# Side-chain chemistry of a minibinder against Pseudomonas DNA polymerase V

This site on Pseudomonas DNA polymerase V posed a mixed chemical problem. Its strands presented backbone groups available for hydrogen bonding, along with aliphatic and aromatic side chains, but charged residues lay close by. A binder had to cover the oily surface while compensating any polar group that it stripped of water.

Target sequence: MNIRAPHVWLVEVEGDSMRDVGIFHGTRLVVDRSITPCSGHIVLAYVDNQPLVKRLAKSPTGWLLESENPAYRTIRPEEYGAIEVFGVVTWDLTQHAQ

Starting minibinder, 89 residues: LPFYPGEEYKKIKKILKEKYGVKIKSEPDYTLKKNGEVASLYYFTYKGKKYELVKISPEGEDDENSKGLLVRVEYDPDDEIIKELEKSQ

Predicted structure:
């Protein structure tokens, strides 16, 4: 099997299990795994093995995890043990899904 | 989370036409432009099931250099077309 675009993925959320981390049912994101994550990027990441979508911001102690939704608090490095970035979000198609 | 790996857009179109009789219309339902890239969204129905095909390409490029992502509008991990595309990867 040949995969010609292995770094570009679409992620679709089904159900409400991720609502508390800002991922709603019907969220559709294009994620590029070839981009090195930097401050200001929105990423899909596993934080203590939980998937979430957050904006990265630098702090002296590690990544701050900021939400684009003001209802959700910024998560500080002291609040989590491990982070693994799956990839950088390049497109948010949620508002155009019909 | 359902993850859909990308594939060459032209290959997806070929499989849809040859195996399922689905022709993707020439005009996308939606077009989005961002940072020199274009995302074109196409909706179609097959056997009463709704799909979204996303074509992502550099601006000005045609199908040859485009990436595609095919998604069931209502998630179904056993969808025959989605499973076929996964096998072809």
């Amino acid at each position: 099997m040949n995969i010609r675009a292995p770094h570009v993925w679409l992620v679709e959320v089904e159900g409400d299990s991720m609502r508390d981390v800002g991922i709603f049912h019907g969220t559709r994101l294009v994620v590029d795994r070839s981009i090195t994550p930097c401050s200001g990027h929105i990423v899909l990441a596993y934080v203590d093995n939980q998937p979430l979508v957050k904006r990265l911001a630098k702090s002296p102690t590690g990544w701050l995890l900021e939400s684009e939704n003001p209802a959700y608090r910024t998560i500080r490095p002291e609040e989590y043990g491990a982070i693994e970035v799956f990839g950088v979000v390049t497109w948010d198609l949620t508002q155009h899904a019909q | 989370l359902p993850f859909y790996p990308g594939e060459e857009y032209k290959k997806i179109k070929k499989i849809l036409k040859e195996k399922y009789g689905v022709k993707i219309k020439s005009e996308p339902d939606y077009t989005l432009k961002k940072n020199g890239e274009v995302a074109s969204l196409y909706y179609f129905t097959y056997k009463g099931k709704k799909y979204e095909l996303v074509k992502i390409s550099p601006e000005g490029e045609d199908d040859e250099n485009s990436k595609g992502l095919l998604v069931r509008v209502e998630y179904d991990p056993d969808d025959e077309i989605i499973k076929e595309l996964e096998k072809s990867q």

Every structure here, and every gain, loss or neutral effect, was a computational estimate rather than a measurement.

In the starting model, the binder's first strand paired with the target strand running from V8 to E12, while its other strands covered the region around target R28, V30 and W91. Each step made one mutation in the incumbent, the best design so far, and was compared with it.

## Step 1: L32Q

After L32Q, the binder was predicted to bind about as before. Leucine 32, on the binder's second strand, had rested against target W91 and H96. Glutamine kept only the W91 contact, and binder L1 also lost touch with target V13. A polar side chain of similar size seemed tolerable here, but it formed no hydrogen bond to the target. The starting design remained the incumbent.

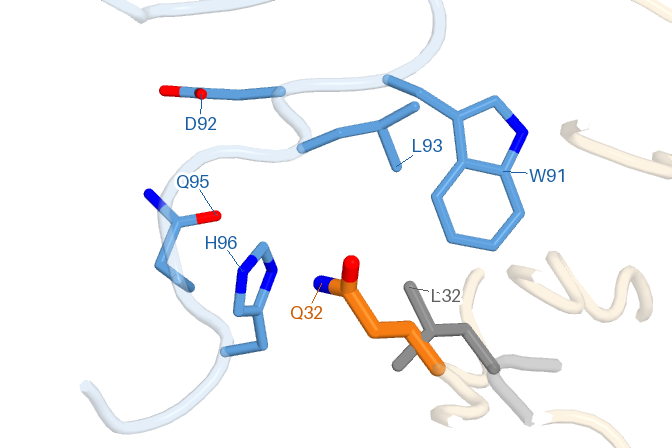
L32Q near target W91, D92 and H96, with the old side chain gray, the new one orange and target residues blue. Here and below, any dashes link polar atoms that lie close in one sampled model; the text counts only contacts that most of the models share.

## Step 2: L69Y

According to the structural model, L69Y decreased binding to the target. Leucine 69, on the binder's fifth strand, had nestled among target V8, W9, L10 and V30. The tyrosine variant could not be placed reliably and was dropped. Its larger, rigid ring and hydroxyl probably fitted this hydrophobic patch poorly.

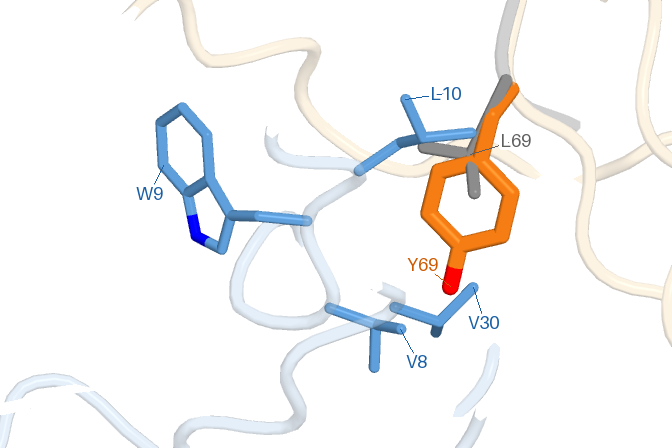
L69Y beside target V8, W9, L10 and V30.

## Step 3: L69N

Incorporating L69N was predicted to reduce affinity. Again, no dependable model of the complex emerged. Asparagine was unlikely to be too bulky, but its amide would have been costly to bury against target V8, W9, L10 and V30. Together, the two replacements suggested that both the shape and the nonpolar character of leucine mattered, and leucine stayed.

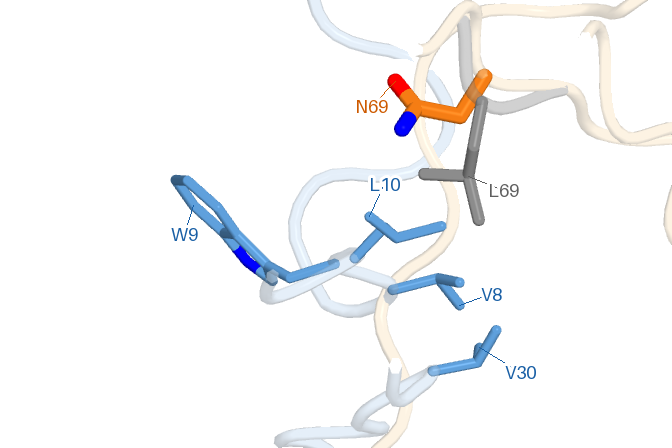
L69N laid onto the incumbent's pose, with target V8, W9, L10 and V30.

## Step 4: G6I

For mutant G6I, predicted target binding was diminished. Glycine 6, in the loop just after the binder's first strand, had made a backbone hydrogen bond with target V8. The variant's placement was uncertain, but a β-branched side chain may have crowded the site or resisted a backbone conformation open to glycine. Glycine was retained.

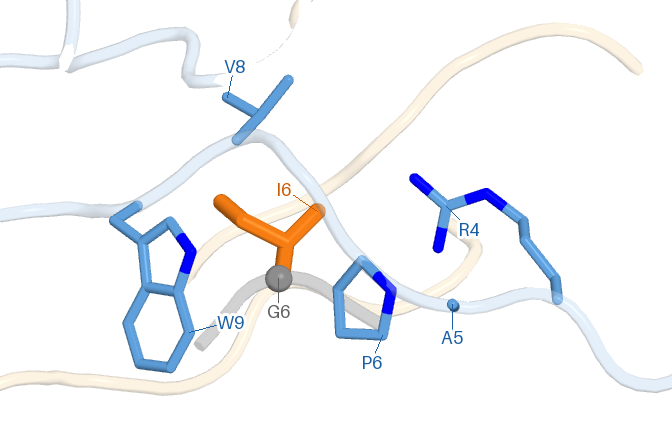
G6I near target P6, V8 and W9.

## Step 5: E8K

With E8K, the computed affinity stayed about where it was. Glutamate 8, in a binder loop, had only grazed target R4, and lysine found no lasting partner. Elsewhere, binder L32 lost contact with target H96. Tolerance of a full charge reversal suggested a peripheral position, and the incumbent stood.

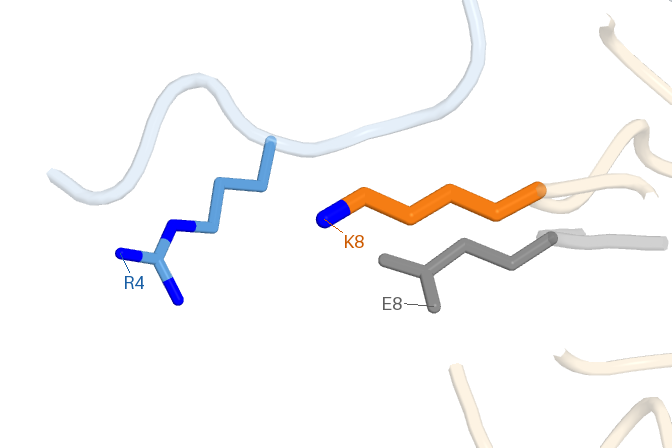
E8K near target R4.

## Step 6: Y43T

Given Y43T, the model expected weaker binding. Tyrosine 43, on the binder's third strand, had hydrogen-bonded to the backbone of target H96 and lain against target Q98. Threonine also offered a hydroxyl, but probably on too short a side chain to span the gap. The variant had no trustworthy bound structure and was set aside.

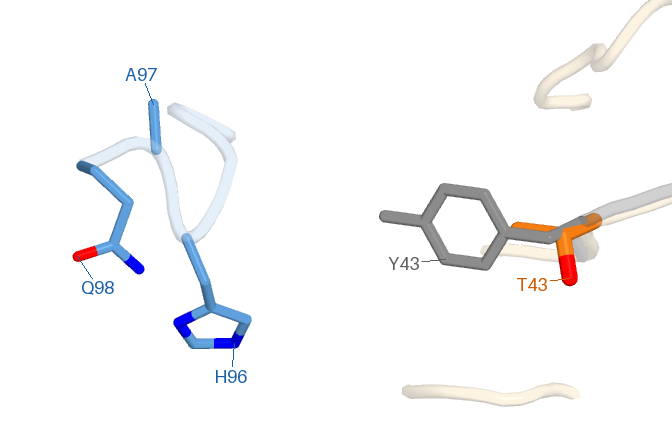
Y43T beside target H96, A97 and Q98.

## Step 7: V71R

After V71R, the binder was predicted to bind far more tightly. Valine 71, on the binder's fifth strand, had touched only target L10. Arginine kept that contact, lay against target R28 and formed a salt bridge with target E12. Its long aliphatic stem apparently did the work of valine while carrying a charge out to the carboxylate, a gain that seemed to outweigh repulsion from the nearby R28. This variant became the incumbent.

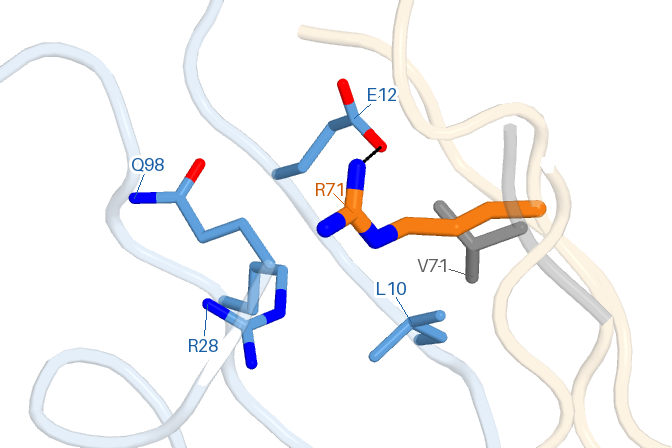
V71R among target L10, E12 and R28.

## Step 8: L32Q

According to the structural model, L32Q increased binding when made alongside V71R. In this incumbent, binder L32 touched only target W91. Glutamine preserved that packing and added hydrogen bonds to target H96 and the backbone of target D92. Binder L41 also gained contact with target L93, binder Y43 hydrogen-bonded to target R28, and binder R71 settled against target E12.

The mutation that had been neutral in step 1 was now carried forward. Its value evidently depended on the background, perhaps because the amide could now reach its partners.

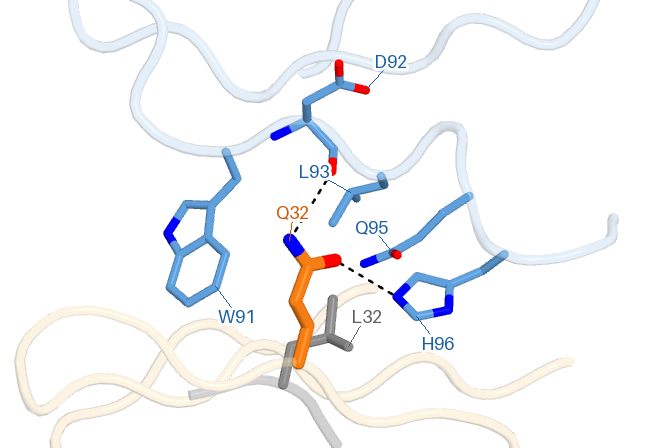
L32Q in the V71R background, near target W91, D92 and H96.

## Step 9: P2R

Incorporating P2R was predicted to boost affinity. Proline 2, on the binder's first strand, had leaned on target E12 and shared a backbone hydrogen bond with it. Arginine kept the bond and reached toward target E14, packing against it and forming a salt bridge. The new charge pair apparently outweighed the lost contacts of binder L41 with target L93 and binder Y75 with target E14. P2R joined V71R and L32Q in the incumbent.

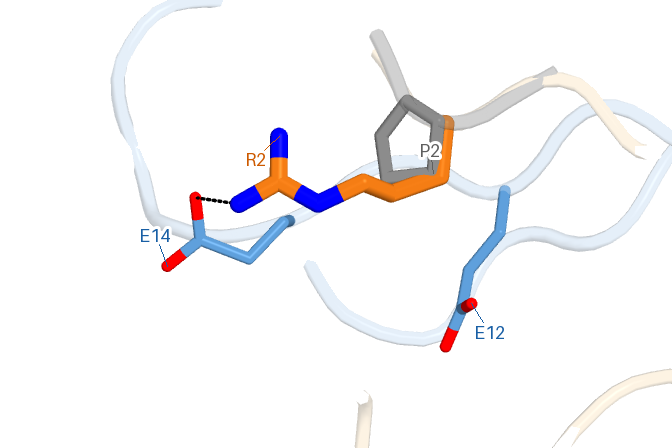
P2R beside target E12 and E14.

## Step 10: E52K

For mutant E52K, predicted target binding was greatly diminished. Glutamate 52, on the binder's fourth strand, had formed a salt bridge with target R28. The variant could not be positioned with confidence, but lysine presumably turned attraction into repulsion, in a region that already held the positive charge of binder R71. Glutamate stayed.

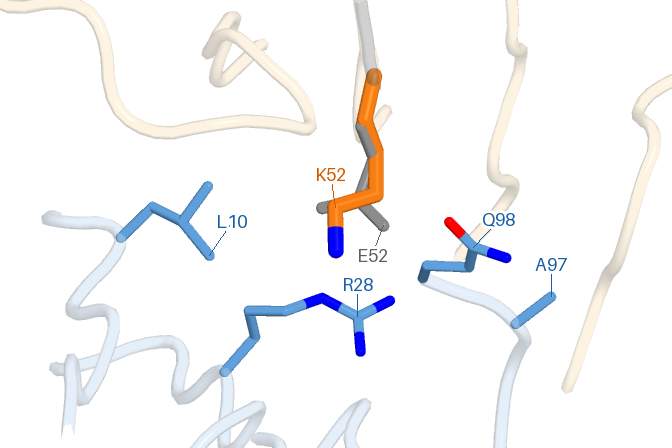
E52K laid onto the incumbent's pose, near target L10, R28 and Q98.

## Step 11: F3V

With F3V, the modelled affinity fell. Phenylalanine 3, on the binder's first strand, had contacted target W9, V11, L44 and F86. Valine reached only W9 and V11, and binder L1 lost contact with target V13. Being hydrophobic was apparently insufficient without the reach to fill this space, and phenylalanine was kept.

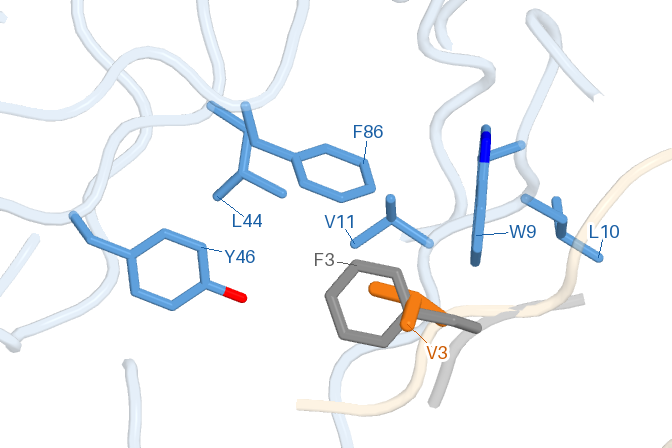
F3V among target W9, V11, L44 and F86.

## Step 12: Y43K

Given Y43K, the model expected diminished binding. By now binder Y43 hydrogen-bonded to target R28 while still lying against target Q98. Lysine held no stable contact, binder Q32 lost its hydrogen bonds to target D92 and H96, and binder E37 left target W91. Repulsion from R28 may have contributed, but neutral threonine had also fared worse, which pointed to the loss of tyrosine's ring and far-reaching hydroxyl. The incumbent was unchanged.

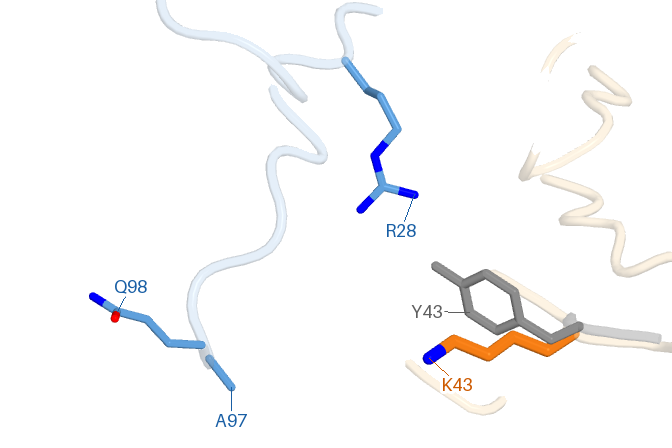
Y43K near target R28, A97 and Q98.

## Step 13: P5F

After P5F, the binder was expected to bind more loosely. Proline 5, at the end of the binder's first strand, had touched target P6 and W9. Phenylalanine, although larger, touched only W9. Proline's compact ring and constrained backbone may have suited this corner better, and it was retained.

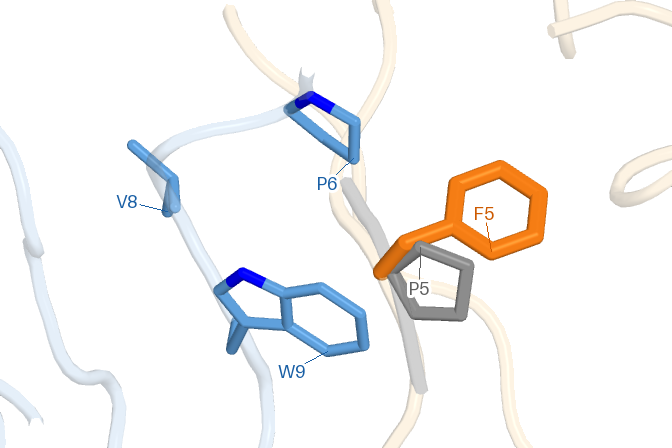
P5F beside target P6, V8 and W9.

## Step 14: Y4L

According to the structural model, Y4L decreased binding. At this position on the binder's first strand, leucine preserved both the backbone hydrogen bond and the packing with target L10, but it could not replace tyrosine's hydrogen bond to target E12. Binder R71 also lost its packing against E12. New contacts of binder E52 with target R28 and binder Y75 with target E14 apparently did not compensate, and tyrosine stayed.

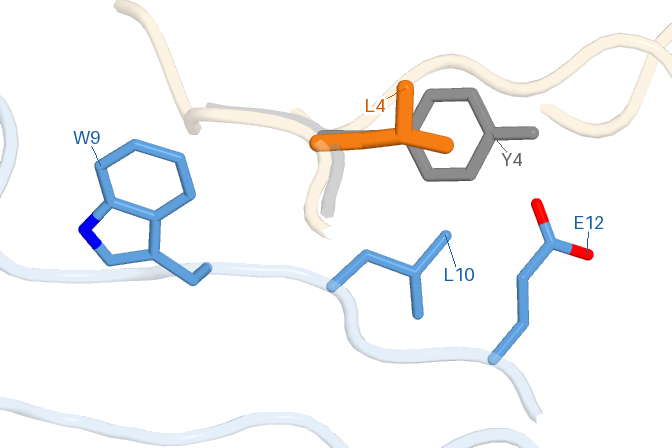
Y4L beside target W9, L10 and E12.

## Step 15: I56V

Incorporating I56V was predicted to leave affinity about the same. Isoleucine 56, on the binder's fourth strand, had packed against target W91, which the smaller valine merely brushed. That contact probably contributed little, perhaps because binder Q32, K34, E37 and A39 also covered the tryptophan. The incumbent kept isoleucine.

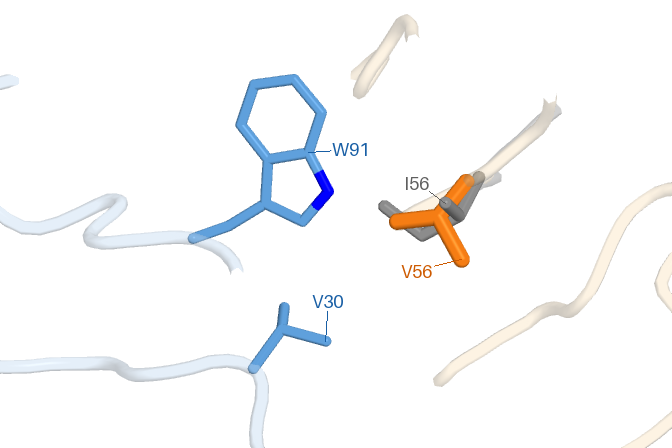
I56V near target V30 and W91.

## Step 16: R71P

For mutant R71P, computed target binding was reduced. Proline still touched target L10 but gave up the salt bridge to target E12 and the packing against E12 and R28. It may also have distorted the binder's fifth strand, having no backbone NH to donate.

Elsewhere, binder Q32 lost its hydrogen bonds to the target and binder L1 left target L44. Scattered gains, including a hydrogen bond from binder E37 to target W91, seemed insufficient to offset these losses. Arginine was kept.

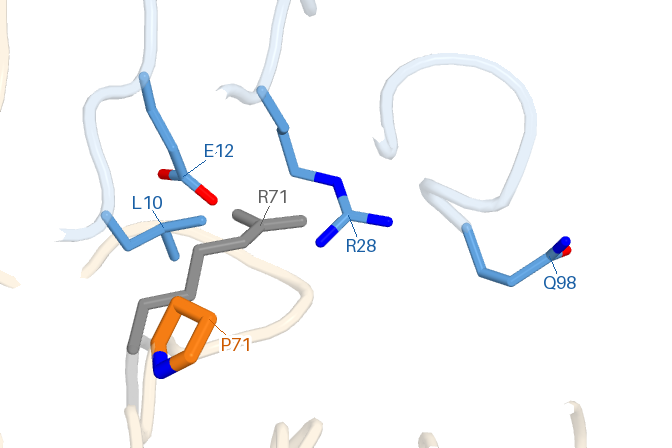
R71P among target L10, E12 and R28.

## Step 17: E52M

With E52M, the predicted affinity fell sharply. Methionine lay against target R28 but could not form glutamate's salt bridge. Hydrogen bonds from binder Y4 to target E12 and from binder Q32 to target D92 also disappeared, and binder L1 left target M18, although binder L41 regained target L93. Since neutral and positive replacements both fared far worse, the missing negative charge was the likeliest common cause. The mutation was discarded.

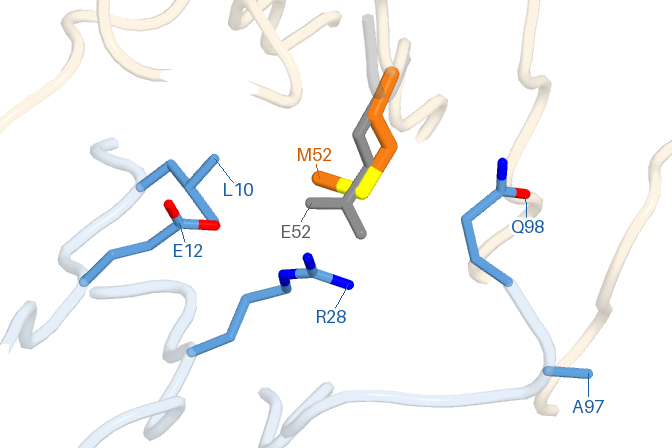
E52M near target L10, E12 and R28.

## The design with P2R, L32Q and V71R

The best design overall carried P2R, L32Q and V71R. It was predicted to bind far better than the start, and its interface was modelled with confidence.

Final sequence: LRFYPGEEYKKIKKILKEKYGVKIKSEPDYTQKKNGEVASLYYFTYKGKKYELVKISPEGEDDENSKGLLRRVEYDPDDEIIKELEKSQ

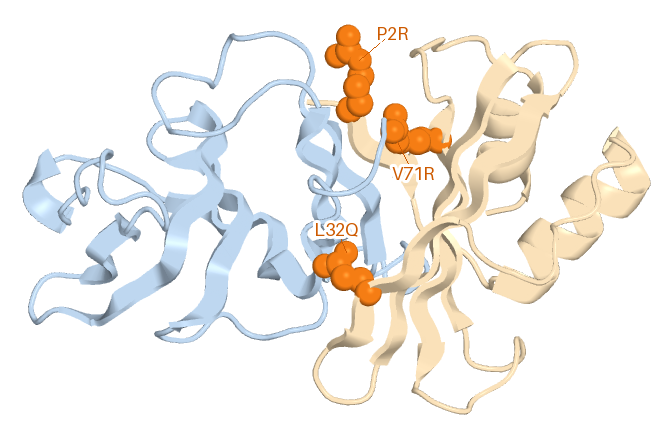
The whole final complex, with the target pale blue, the binder pale orange and the side chains changed by P2R, L32Q and V71R as orange spheres.

## What the predictions favored at this site

The predictions favored backbone pairing of binder positions 2, 4 and 6 with target E12, L10 and V8, supported by well-fitted nonpolar side chains. On the binder, that meant an aromatic ring at 3 to reach target L44 and F86, leucine at 69 for the patch around target L10 and V30, and compact proline and glycine at 5 and 6.

Around this core, they favored complementary charges: binder arginines at 71 and 2 for target E12 and E14, and binder glutamate at 52 for target R28. Binder tyrosines at 4 and 43 combined packing with hydrogen bonding, as did glutamine at 32 once binder R71 was present. Binder positions 8 and 56 tolerated the single mutation tried at each.

The binder changes to avoid, by these predictions, were added bulk at 5 or 6, a bulky or polar residue at 69, a small side chain at 3, loss of tyrosine at 4 or 43, proline at 71 and, above all, removal of the negative charge at 52.